Q: An arginine on one helix of the target lies against both framework and loop residues of a nanobody. The target is an SCP-2 sterol transfer family protein from Collinsella.

Target sequence: MRELFDARAVLFQSEDEGESLCIECAATREGGLAVLQESDGPLTLWCFEESPHRIETEVAPEDMGALLVHFRADNAGMLPAMLRMRFTGHESGQRIRRMLRGLQVPYRVYENAPVR

Starting nanobody: QVQLVESGGGLVQPRGSLRLSCAASGFTFSLSSMSWYRQAPGKEREMVSTISKGDGSTNYSDSVKGRFTISRDNAKNTVYLHMNSLKPEDTAVYYCNAEYGWLSPWGQGTQVTVSS

The predicted pose of the binder on its target:
Amino acid sequence: MRELFDARAVLFQSEDEGESLCIECAATREGGLAVLQESDGPLTLWCFEESPHRIETEVAPEDMGALLVHFRADNAGMLPAMLRMRFTGHESGQRIRRMLRGLQVPYRVYENAPVR
Amino acid sequence: QVQLVESGGGLVQPRGSLRLSCAASGFTFSLSSMSWYRQAPGKEREMVSTISKGDGSTNYSDSVKGRFTISRDNAKNTVYLHMNSLKPEDTAVYYCNAEYGWLSPWGQGTQVTVSS
């Protein structure tokens, strides 16, 4: 599913000393927002007690209103590119969650653990 | 090793109070933002409250505003959630979460049960 309004943006990607980290965001098919962090390596194992490890932050379509207003976006599909312009670096997931809290936008966090 | 250990959960009557604690170790606590999340059976883990590193600014979900208070003690590496006016809807496992760069460890949770 790679339609125009399912647009994705990589906010941060690195591979350094056996640690990989990728943070990306995408509009969901239903008109919400997802921010995915995936990492693999010794820091991941040290912190999460598993590696690789996935964390997904989601804003449901019904909760997107204030976020769309804030960015002056017509729909969720415009957001990934706009977020990439403001939120880069290894803290981008945290910074997006902080923005959501400041805008009083509810979000949910899913911890997508791989096989143990 | 990073460690977050929640305590203070239990069974409480409606309109009762509880104080949750989360003791942290293995990272520089004062440089982390600390959060409480909760997950009821069959539901997604949702943000309850956050206290920022630095100025200690706080944020609350609409469902707990006015009833819950988050605080931190950097000298004891501990974050607290004071829960007042508890309702059956507050029944959940409460999780402590730190945001320390892209590293966002979770505690194992403490059960809060509000029964009529």

What kind of evidence describes this pair?

A: Every structure and binding outcome here is computed by a predictive model, not measured. Numbering is sequential along each chain, with no antibody scheme.

Q: What does Ser104Gly do in the binder's CDR3?

A: Ser104 grazes the target's Cys47, Phe48 and Ile55. The mutant comes out far behind the starting baseline in the prediction, with no reliable pose. Glycine may leave the loop too flexible.

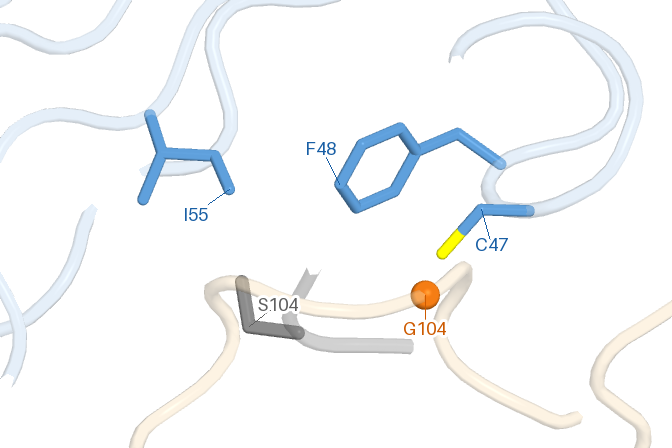
Ser104Gly overlaid on the baseline pose near target Cys47, Phe48 and Ile55, with the old side chain gray, the new one orange and target residues blue. Here and below, any dashes link polar atoms that lie close in one sampled model; the description keeps to bonds found in a majority of the models.

Q: And Glu99Trp, in the same loop?

A: Glu99 rests against target Gln94 and forms salt bridges with Arg97 and Arg101. Predicted binding is much weaker. No dependable placement emerges, probably because tryptophan cannot balance those positive charges.

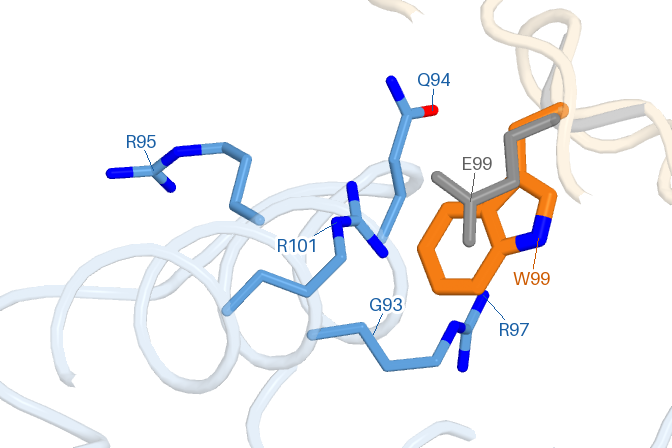
Glu99Trp overlaid on the baseline pose, with target Gln94, Arg97 and Arg101.

Q: What about Ser104Arg?

A: Replacing the serine beside target Phe48 and Ile55 puts this mutant far behind in the prediction. Its pose is uncertain; a positive charge may suit neither those nonpolar residues nor the target's nearby Arg97.

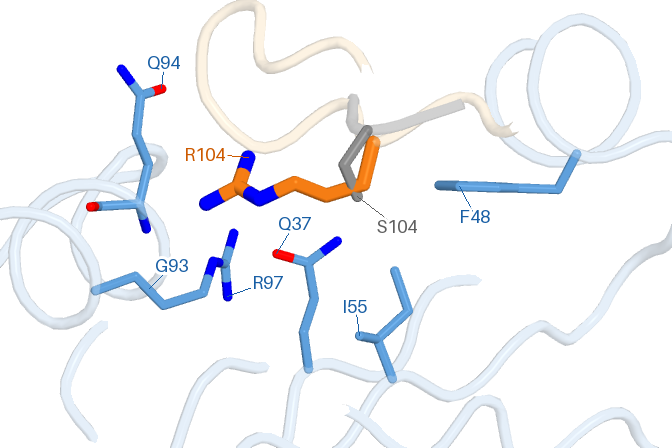
Ser104Arg overlaid on the baseline pose, with target Phe48, Ile55 and Arg97.

Q: How does Asn59Asp fare in CDR2?

A: Asn59 lies against target Arg101 and hydrogen-bonds to its backbone. The mutant is predicted to bind more tightly and becomes the baseline. Aspartate keeps the packing and trades the hydrogen bond for a salt bridge, so charge pairing likely explains the gain.

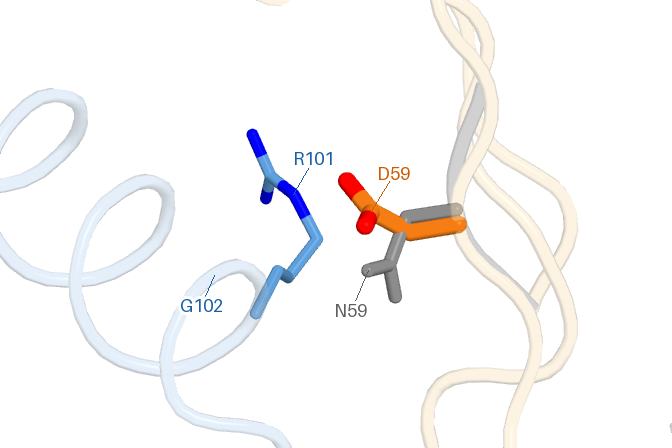
Asn59Asp beside target Arg101 and Gly102.

Q: With Asp59 in place, what does Glu99Leu do?

A: It removes the glutamate that pairs with target Arg97 and Arg101, and the mutant falls far behind in the prediction, without a settled pose. Two differently sized nonpolar replacements now suggest that the charge matters.

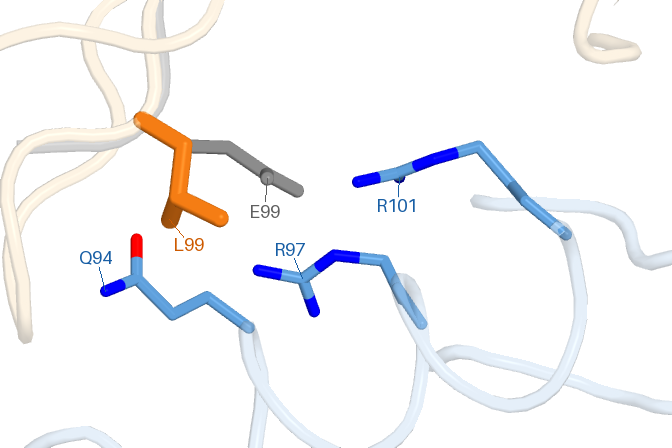
Glu99Leu overlaid on the baseline pose, with target Gln94, Arg97 and Arg101.

Q: What happens with Trp102Met in CDR3?

A: Trp102 nestles among target Glu19, Leu21, Gln37, Ser39, Leu43 and His90, and its backbone hydrogen-bonds to Gln37. Much weaker binding is predicted, with no trustworthy pose. A thin, flexible methionine probably cannot replace the broad ring.

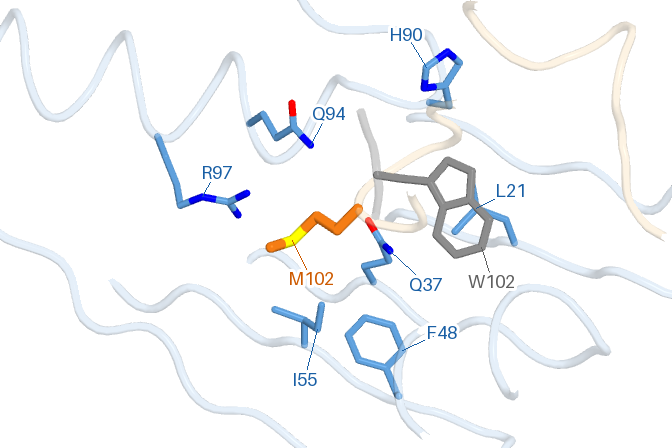
Trp102Met among target Leu21, Gln37, Phe48 and His90.

Q: And nearby Tyr100Asp?

A: Tyr100 only brushes target Gln94. The mutant comes out far behind in the prediction and cannot be placed reliably. So slight a contact does not explain the loss.

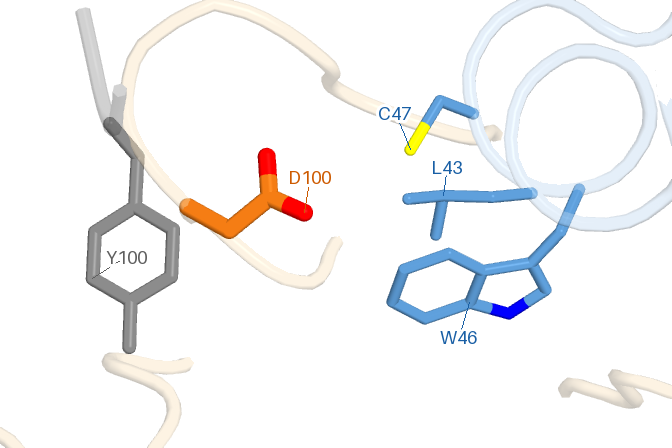
Tyr100Asp with target Leu43, Trp46 and Cys47.

Q: What about Asp59Glu/Gly101Lys/Pro105Tyr, spanning CDR2 and CDR3?

A: Asp59 pairs with target Arg101, Gly101 skims target Glu91 and Gln94, and Pro105 rests on target Cys47. The combination is predicted to bind far more weakly. Its pose is unresolved, and no single mutation can be blamed.

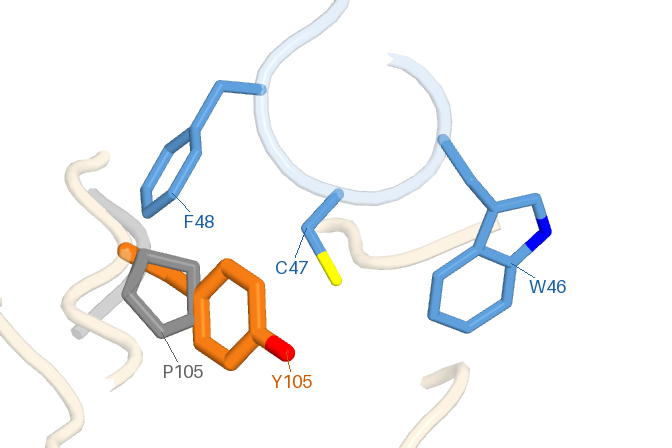
Pro105Tyr beside target Trp46, Cys47 and Phe48.

Q: How does Leu103Val compare with the baseline?

A: Leu103, in CDR3, leans on target Cys47. The prediction puts the mutant far behind, with no firm placement. Valine is shorter and branches nearer the backbone, which may spoil the fit.

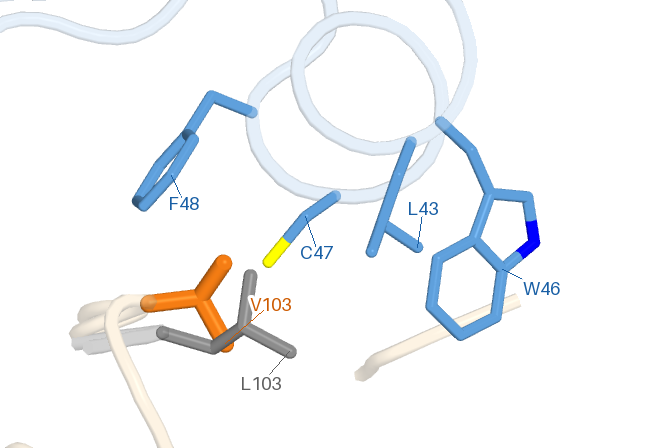
Leu103Val near target Leu43, Trp46, Cys47 and Phe48.

Q: What does Trp102Arg do?

A: It replaces the ring lodged among target Leu21, Leu43 and His90. Modelled binding is much weaker, and the pose is uncertain. Like methionine, arginine offers length but probably lacks the wide nonpolar face this pocket prefers.

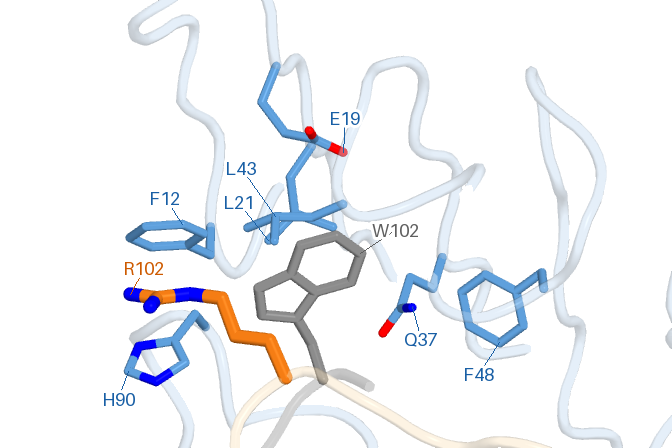
Trp102Arg overlaid on the baseline pose, with target Glu19, Leu21, Leu43 and His90.

Q: And Gly101Asn by itself?

A: Gly101 makes only glancing contact with target Glu91 and Gln94. This mutant lands far behind in the prediction, lacking a reliable pose. The loop may need glycine's small size or its unusual backbone angles.

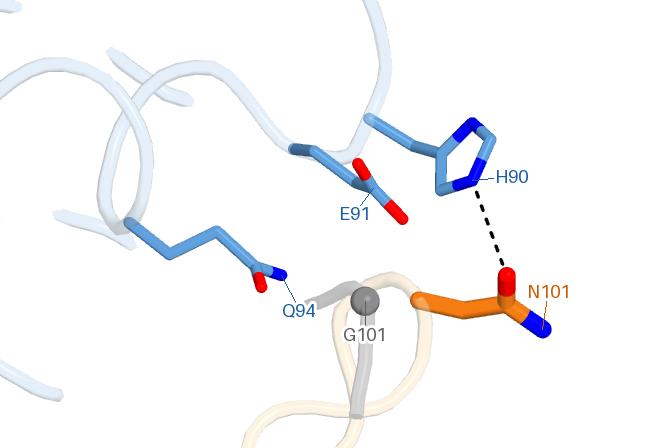
Gly101Asn near target His90, Glu91 and Gln94.

Q: What comes of Gly101Asn/Trp102Ile/Leu103Trp?

A: These consecutive binder residues meet the target at Gln94, the Leu21 pocket and Cys47, respectively. Far weaker binding is predicted, with no clear pose. Gly101Asn alone already causes a large setback, so the other mutations cannot be judged separately.

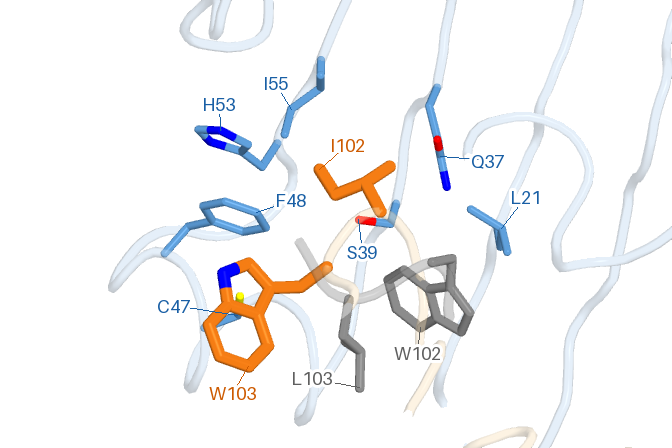
Trp102Ile and Leu103Trp with target Leu21, Gln37, Cys47 and Phe48.

Q: How about Leu103Tyr?

A: Exchanging the leucine on target Cys47 leaves the mutant far behind in the prediction, its placement unresolved. Since smaller valine and larger tyrosine both lose, leucine's particular shape seems to matter.

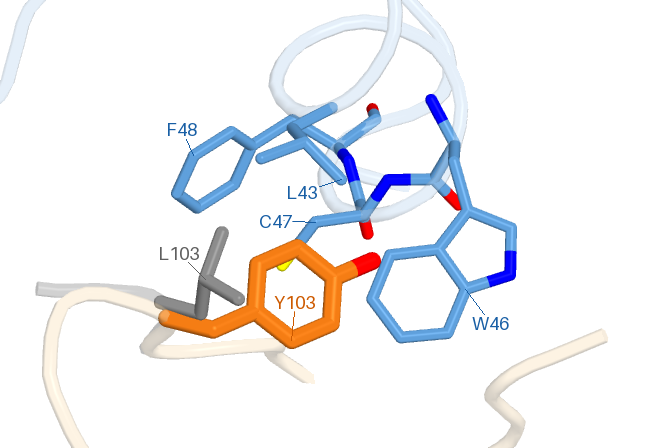
Leu103Tyr overlaid on the baseline pose, with target Trp46, Cys47 and Phe48.

Q: What does Asp59Asn/Gly101Tyr/Ser104Glu give?

A: Asp59 bridges to target Arg101, while Gly101 and Ser104 lightly touch the target around Gln94 and Phe48. The mutant is predicted to bind much more weakly, without a dependable pose. Lost charge pairing, a crowded turn or an acid beside nonpolar residues could each contribute.

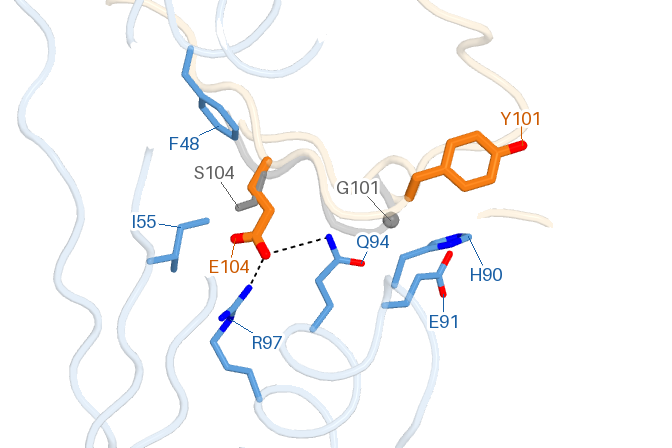
Ser104Glu and Gly101Tyr with target Phe48, Ile55, Glu91 and Gln94.

Q: And Ser33Asp, in CDR1?

A: Ser33 has no consistent contact with the target. The mutant comes out ahead in the prediction and becomes the baseline, retaining Asp59. Asp33 hydrogen-bonds to target Gln94 and forms a salt bridge with Arg98, so it likely helps by complementing this basic helix.

Elsewhere, the binder's Glu99 gains a backbone hydrogen bond to target Gln94, and its Trp102 reaches target Phe48. Binder Lys53 also comes close to target Arg98, a possible repulsion.

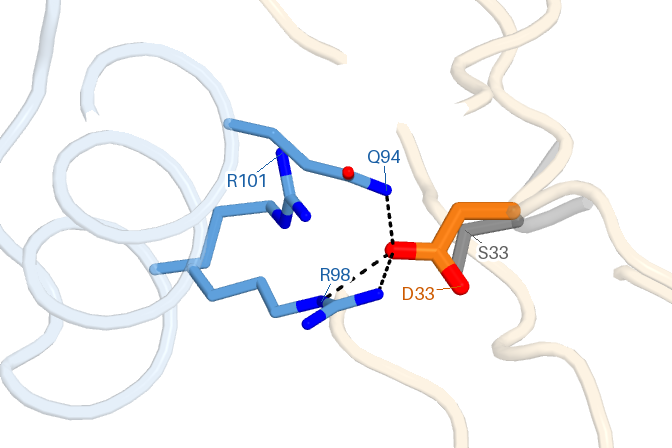
Ser33Asp with target Gln94, Arg98 and Arg101.

Q: What happens with Gly26Leu/Asp59Asn/Ser104Trp?

A: Gly26, in CDR1, grazes target Trp46. In this baseline Asp59 simply rests against target Arg101, and Ser104 still skims target Cys47, Phe48 and Ile55. The mutant is predicted to bind more tightly, and all three mutations are kept.

Trp104 presses against target Phe48, Ile55, Arg97 and Val109, while Leu26 and Asn59 touch what their predecessors did. The binder's framework Trp106 loses its packing and hydrogen bond with target Glu111. An uncharged ring filling a largely nonpolar space is a plausible source of the gain, though no mutant isolates it.

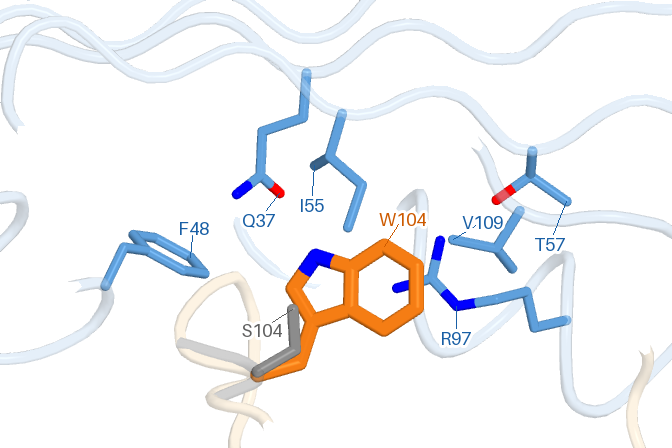
Ser104Trp among target Phe48, Ile55, Arg97 and Val109.

Q: Which design is best overall?

A: The one carrying Gly26Leu/Ser33Asp/Ser104Trp, with position 59 back to asparagine. It comes out far ahead of the start in the prediction, with a confidently modelled interface.

Its sequence: QVQLVESGGGLVQPRGSLRLSCAASLFTFSLSDMSWYRQAPGKEREMVSTISKGDGSTNYSDSVKGRFTISRDNAKNTVYLHMNSLKPEDTAVYYCNAEYGWLWPWGQGTQVTVSS

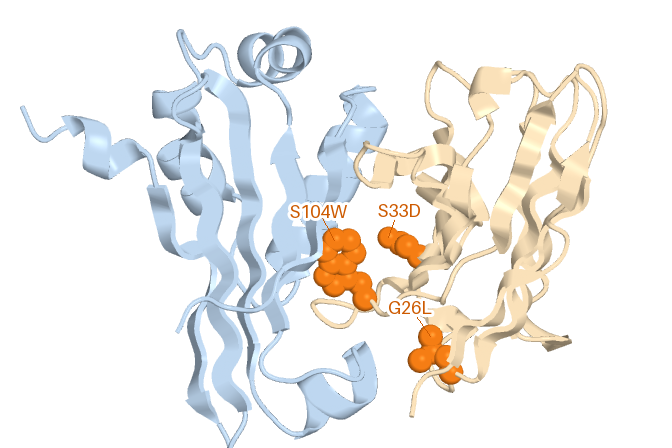
The whole final complex, with the target pale blue, the binder pale orange and side chains that differ from the start as orange spheres.

Q: What does this target want from a binder?

A: The predictions favor acids facing its arginine-rich helix: binder Glu99 for target Arg97 and Arg101, and binder Asp33 for target Arg98 and Arg101. Aspartate at binder position 59 helps before Asp33 arrives, but the best design does without it.

In CDR3 they favor Trp102 in the pocket by target Leu21 and His90, Leu103 on target Cys47, and probably Trp104 against target Phe48 and Ile55. The binder's framework Tyr37, Glu44 and Arg45 line the target strand from Tyr107 to Glu111, although no mutant tests them.

The changes to avoid in the binder are nonpolar replacements for Glu99, loss of the ring at 102, resizing Leu103, and glycine or arginine at 104. Tyr100 and Gly101 are also best kept, since a light contact does not mean a residue is free to change.